# Substitutions in a minibinder against ATP synthase subunit delta

The starting design was a 76-residue helical minibinder set against a mostly helical surface of ATP synthase subunit delta from Tissierellaceae.

Target sequence, possibly a single domain: MAKLNKKMNNAAANDFSLTDFWLDLYRIPDSQKQLDLVKKILNKETEFVDLIMNPDIKVNEKRNLINNTFKDNVSEPMLKLLKKIFLQHTDVQTVTAVTAIPMDIKAREKLNDTLCEKLNKEIILINEVDTSIIGGVLLKVGDKIVDATLRNELKSIGKTLKEVSI

Starting binder: SPSLSDLASPEEEEELERRLEELERAGFRPFLANPFIARAARFYLLGERRGPEALSPEERREYEGGRIIYRLFQGA

Predicted complex (target, then binder):
Amino acid sequence: MAKLNKKMNNAAANDFSLTDFWLDLYRIPDSQKQLDLVKKILNKETEFVDLIMNPDIKVNEKRNLINNTFKDNVSEPMLKLLKKIFLQHTDVQTVTAVTAIPMDIKAREKLNDTLCEKLNKEIILINEVDTSIIGGVLLKVGDKIVDATLRNELKSIGKTLKEVSI
Amino acid sequence: SPSLSDLASPEEEEELERRLEELERAGFRPFLANPFIARAARFYLLGERRGPEALSPEERREYEGGRIIYRLFQGA
């Protein structure tokens, strides 16, 4: 895993292969039924791809378009996979959130959405636990560290990241 | 990212370009602007031309992924 990840990091930031797609799909229950529904929806929503490919639309807006188009017909794992497919051309930023305890799903989603809005990039959020942290979140963005304590709202996190020129 | 031109002969590349142009005229064009979907279509078409049985195990997995993506967007 570590050696393979190093190889991929030396390639393109969005190096998501057809083999990776196939393996991810294989892990999704009822994936073929869901793909059949996706195809029906794509045939019905004829302007979808034009909107997704429009550079004037922010990454968060594109994520919301995908969610609104497919959420009622596919599982959450399938939604994540569709975002990988449709947002392949979008810059990706890995962010590590170091917390005293594991973040629950709602907290992860909220942080991801906030970071995506502030950075206008697709966010890969990794949660690391460090019990020595007292109150708050430490964000690692590339080589930069951002102190995002509870006293510093998520608005402050976005402001600091913009100043570092990510 | 890898390119099908690295895996395709000049004759195969010409045929792939012809086939992709046909797909664009048939309404597949907006999806081909997506690099992942374009790569999927090219891998599928290359695998179909060579015969899937002639592909290496690694090429076979890429062909299968490409086939699934291609069929998902075919006729969209």

Binder Phe36, Phe43, Ile68 and Ile69, on helices 3 and 4, covered a hydrophobic patch around target Leu18, Phe21 and Ile85. Binder Leu72 rested beside target Leu35, and binder Phe31, on helix 2, reached target Val49.

Nothing was measured experimentally; all structures and binding effects were computational predictions. Each candidate was compared with its parent, the best design up to that point.

## E64F and L72R

Given E64F and L72R, both in helix 4, the binder was predicted to bind far worse, and the parent stayed. Glu64 had only grazed target Trp22, whereas Leu72 had nestled against target Leu35, Val38 and Lys39. Arginine plausibly suited that greasy, lysine-edged site poorly, but no reliable pose emerged to show it.

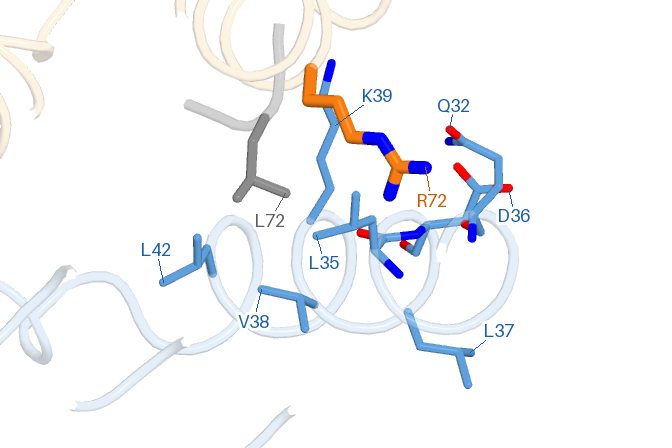
L72R overlaid on the parent's pose near target Leu35, Val38 and Lys39, with the old side chain gray, the new orange and target residues blue. These views use one predicted model apiece and draw its polar contacts as dashes; only those that persist from model to model count as bonds in the text.

## G66W, G75S and A76N

Under G66W, G75S and A76N, predicted affinity fell sharply, and the candidate was dropped. Gly66 in helix 4 had skimmed target Leu18, and the two terminal residues had skimmed target Asn43. Tryptophan may have been too bulky, although the complex could not be modelled confidently.

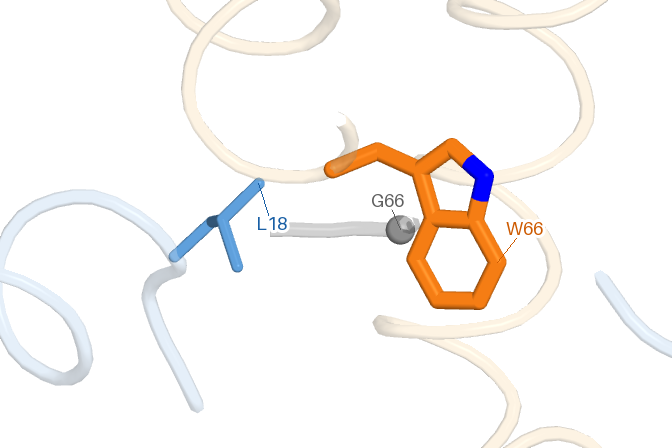
G66W beside target Leu18.

## N34D and L72V

N34D with L72V appeared highly detrimental to predicted binding and was discarded. Asn34, in a loop, had hydrogen-bonded to the backbone of target Ile85. Aspartate may have put charge too near hydrophobic surface, while valine shortened the side chain facing target Leu35. No dependable pose helped separate these effects.

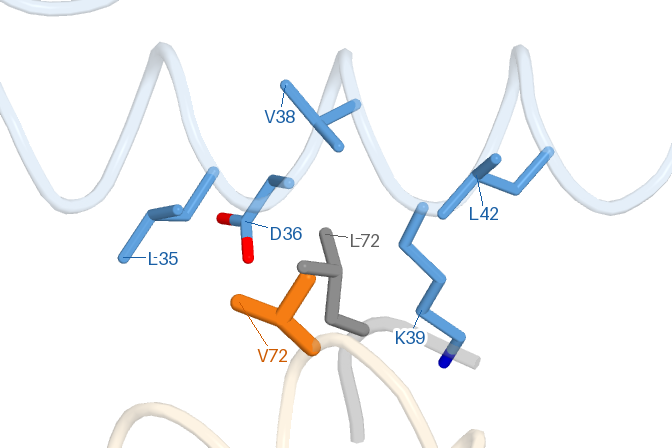
L72V near target Leu35, Val38 and Lys39.

## F43P and E64P

For modelled binding, F43P with E64P was severely detrimental, so the parent stood. Phe43 had leaned on target Leu18, and Glu64 had brushed target Trp22; the candidate had no trustworthy placement. Proline lacks the backbone NH that helices use for hydrogen bonding, so helices 3 and 4 may both have suffered.

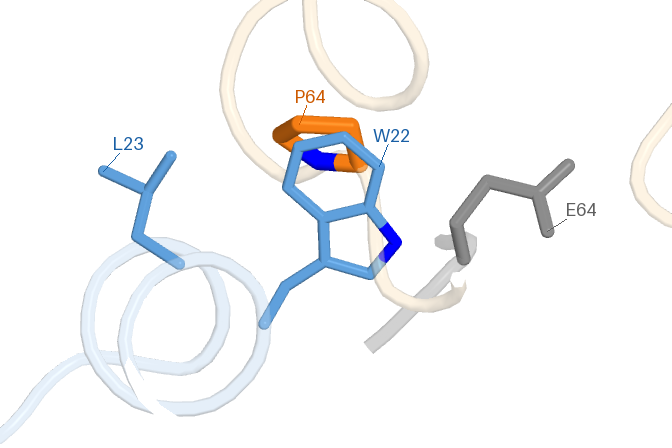
E64P overlaid on the parent's pose near target Trp22 and Leu23.

## R39A and G65A

With R39A and G65A, the binder was expected to bind about as well, and the parent was retained. Alanine at 39, in helix 3, gave up a hydrogen bond to the backbone of target Phe16. Ala65 in helix 4 met target Leu18 and Phe21 more fully than glycine had, while binder Arg61 left target Thr19 and binder Ile69 left target Ile85. Gains and losses perhaps cancelled.

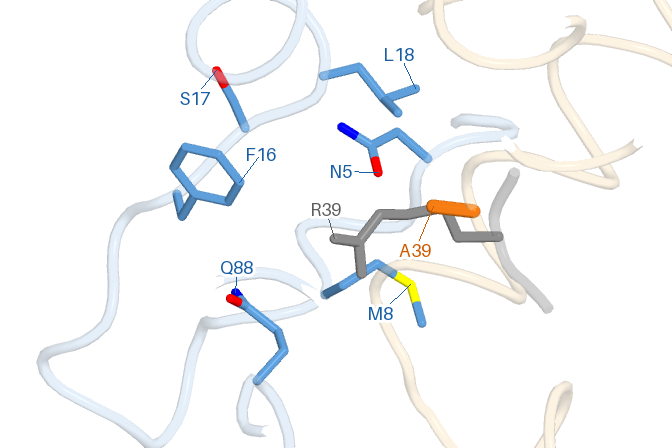
R39A near target Met8, Phe16 and Leu18.

## G65A and I69V

Under G65A and I69V, computed affinity dropped steeply, and neither was kept. Ile69 had bridged target Phe21 and Ile85, and no convincing pose survived. Since G65A had been tolerated alongside R39A, suspicion fell on valine's shorter reach, or on the combination.

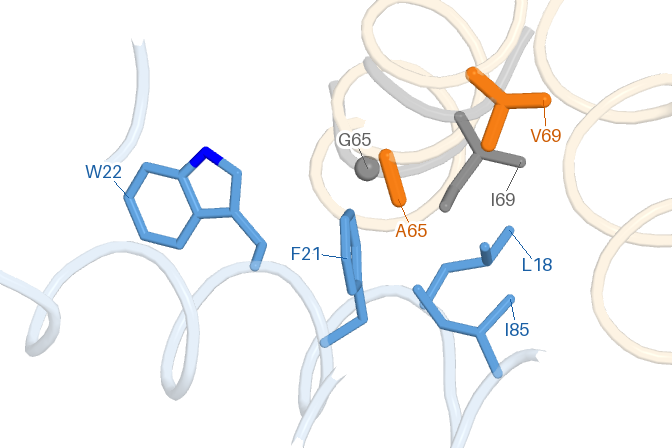
I69V and G65A overlaid on the parent's pose near target Leu18, Phe21 and Ile85.

## P30L and A33E

P30L with A33E appeared beneficial to predicted binding, and this candidate became the parent. Both helix 2 positions had made only glancing contact. Now Leu30 lay against target Val49 and Met53, and Glu33 against that same methionine, plausibly burying more hydrophobic surface. Binder Arg29 also gained a salt bridge to target Asp50, although binder Phe31 left target Val49.

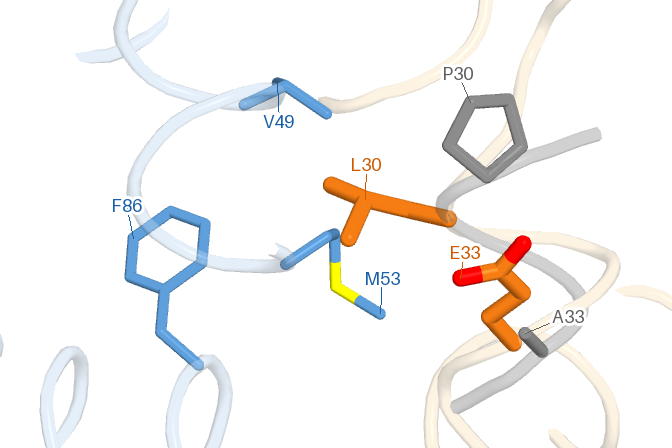
P30L and A33E near target Val49, Met53 and Phe86, with the old binder overlaid on the new pose.

## R61Q, G66A and L72V

As far as modelled binding went, R61Q, G66A and L72V were beneficial, and all were carried forward. Gln61 kept the contact with target Trp22 that arginine made in this parent. Ala66 and binder Glu62 settled onto target Leu18, while position 72 traded target Val38 and Lys39 for Leu35. Alanine's methyl group may have filled a small gap. Valine's acceptance here also pointed to N34D in the earlier loss.

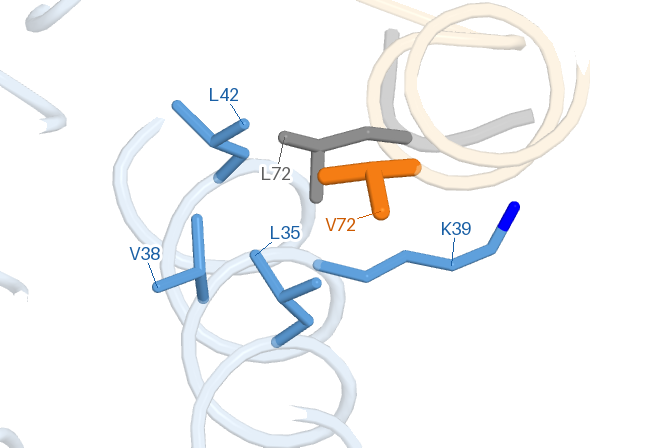
L72V among target Leu35, Val38, Lys39 and Leu42.

## N34I and Q74F

Given N34I and Q74F, the binder was predicted to bind better, making it the new parent. Position 34 exchanged its hydrogen bond for hydrophobic contact with target Val49 and Phe86. The pose shifted, bringing binder Phe31 onto target Lys39 and Leu42 and breaking the salt bridge of binder Arg29. Position 74 still only brushed target Lys39, so Ile34 seemed the likelier contributor, though it was not tested alone.

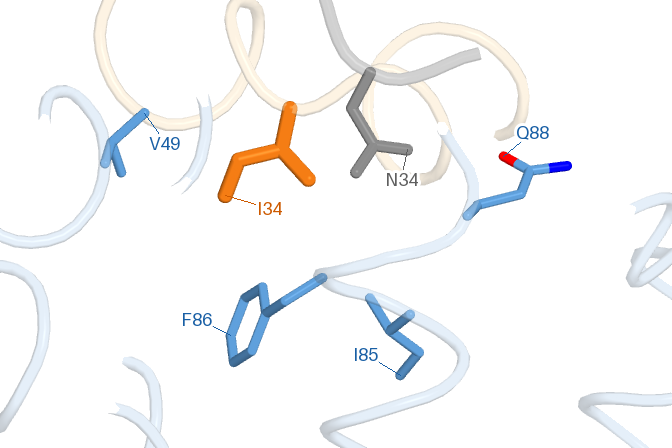
N34I near target Val49, Ile85 and Phe86.

## F36R, R39A and G65A

Under F36R, R39A and G65A, predicted affinity plunged, and the parent stayed. No reliable complex emerged. Phe36 had been surrounded by target Phe16, Ser17, Leu18, Phe21, Ile85 and Gln88. Because the other two substitutions had been neutral together in the starting design, replacing this ring with a charge was the probable cause.

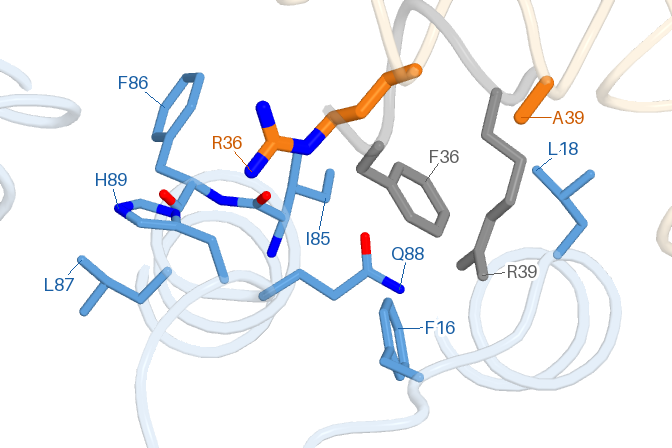
F36R and R39A overlaid on the parent's pose near target Phe16, Leu18 and Ile85.

## L30P, G65E and V72F

L30P, G65E and V72F appeared strongly detrimental to computed binding and were rejected. In a shifted pose, Pro30 met target Leu42 and Asn43 instead of Val49, Glu65 pressed on target Leu18, and Phe72 reached beyond target Leu35 to Phe21, Leu25 and Gln32. Binder Phe43 lost target Leu18. The added bulk or charge may have displaced the binder, and new contacts did not mean a better fit.

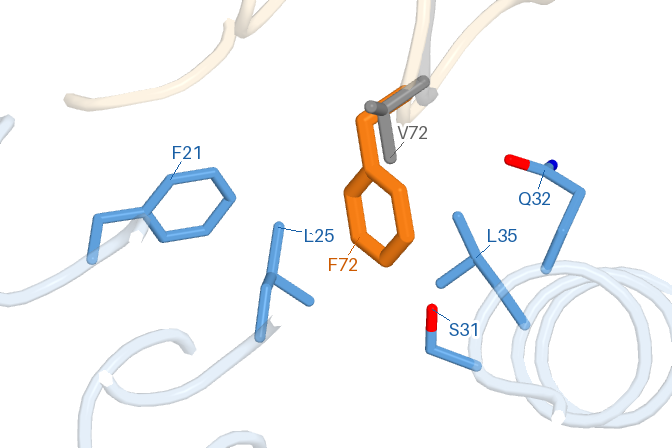
V72F near target Phe21, Leu25, Gln32 and Leu35, with the old binder overlaid on the new pose.

## Q61R and F73R

For predicted binding, Q61R with F73R was very detrimental, and the parent remained. Gln61 had rested on target Thr19, and the backbone of Phe73 had hydrogen-bonded to target Lys39. Earlier parents had carried Arg61, so F73R, adding positive charge near that lysine, was more suspect. Without a credible pose, this stayed conjecture.

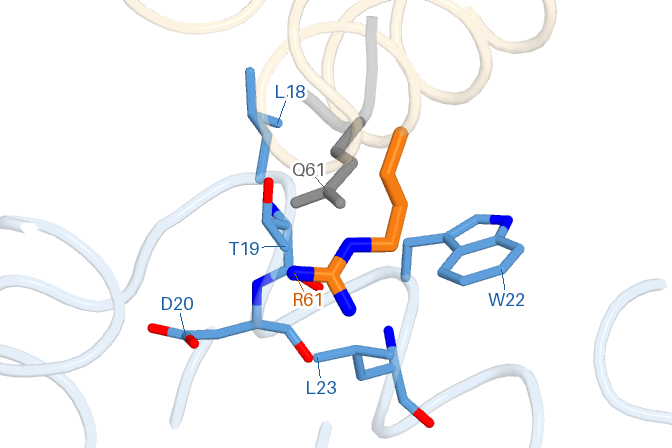
Q61R overlaid on the parent's pose near target Thr19 and Trp22.

## A40S and A76N

With A40S and A76N, the binder was expected to bind worse, and neither was kept. Position 40 in helix 3 grazed target Leu18 before and after, and terminal Asn76 newly brushed target Lys39. Elsewhere, binder Glu62 lost a backbone hydrogen bond to target Thr19, and binder Glu64 left target Trp22. The substituted residues' own contacts explained little.

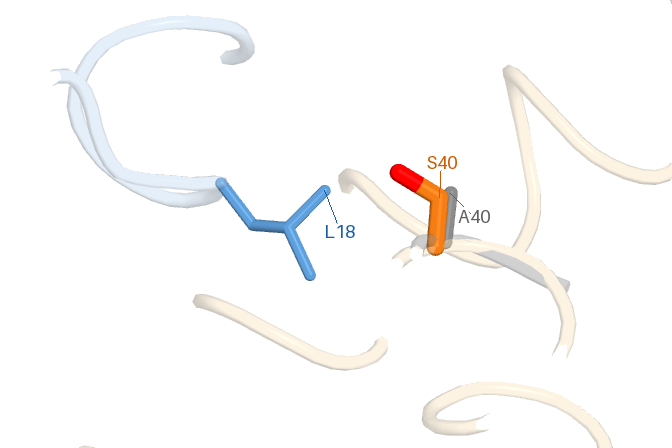
A40S beside target Leu18.

## L30E, I34T and V72I

Under L30E, I34T and V72I, modelled affinity moved downward, leaving the parent in place. The pose shifted: positions 30 and 34 both left target Val49 for Met53, and 34 also exchanged target Phe86 for His89. Ile72 kept target Leu35 but lost valine's backbone hydrogen bond to target Lys39. The more polar residues at 30 and 34 probably suited their hydrophobic patch less well.

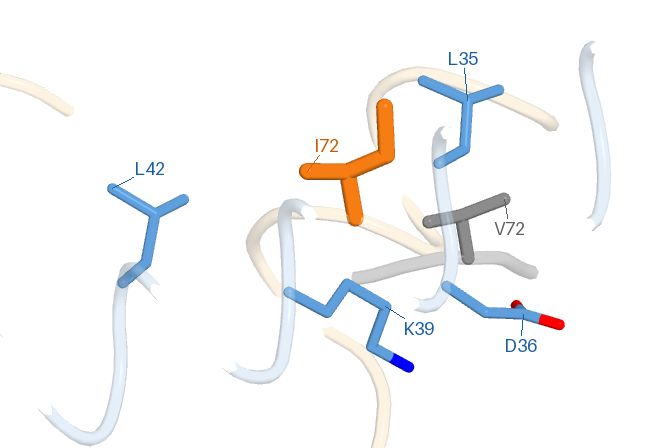
V72I near target Leu35 and Lys39.

## R39E and I69L

R39E with I69L appeared beneficial to predicted binding, and both were kept. Glu39 gave up arginine's hydrogen bond to the backbone of target Phe16 and made no lasting contact, while Leu69 sat against target Phe21 as isoleucine had. Leucine may have fitted the ring or the helix better, but the contacts did not explain the gain.

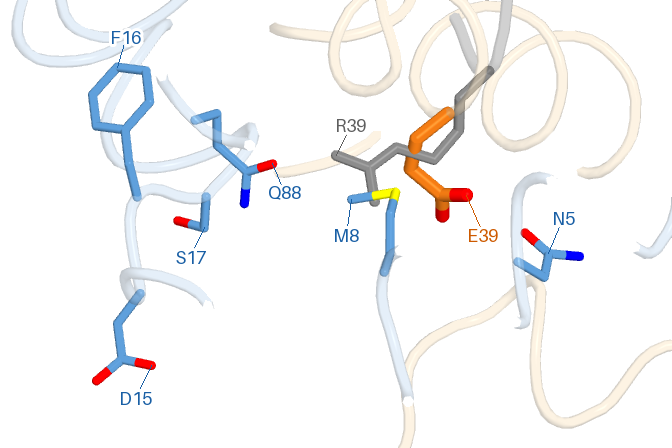
R39E near target Asp15, Phe16 and Ser17.

## The resulting design and what the target favored

That last candidate was the best overall, with a confidently modelled interface and far better predicted binding than the start. It carried P30L, A33E, N34I, R39E, R61Q, G66A, I69L, L72V and Q74F.

Final binder: SPSLSDLASPEEEEELERRLEELERAGFRLFLEIPFIAEAARFYLLGERRGPEALSPEERQEYEGARILYRVFFGA

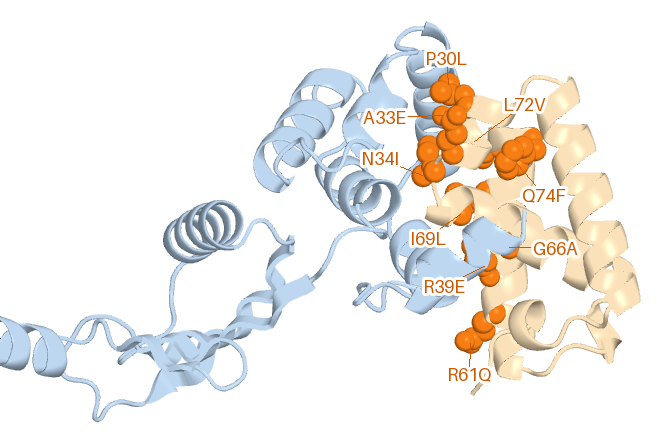
The final complex, with the target pale blue, the binder pale orange and side chains changed from the start as orange spheres.

The predictions favored hydrophobic coverage of two target patches. Around target Leu18 and Phe21, the binder used aromatic Phe36 and Phe43, aliphatic Ile68 and Leu69, and small Ala66. Around target Val49, Met53 and Phe86, it used nonpolar Leu30, Ile34 and Pro35. Between them, binder Phe31, Phe73 and compact Val72 met the target helix bearing Leu35 and Lys39. The hydrogen bonds from binder positions 34 and 39 were dispensable.

Because substitutions came in groups, individual blame remained an inference. The predictions disfavored candidates with charge at binder positions 34, 36, 72 or 73, polar residues at both 30 and 34, much added bulk at 65, 66 or 72, a shorter side chain at 69, or prolines at helical positions 43 and 64.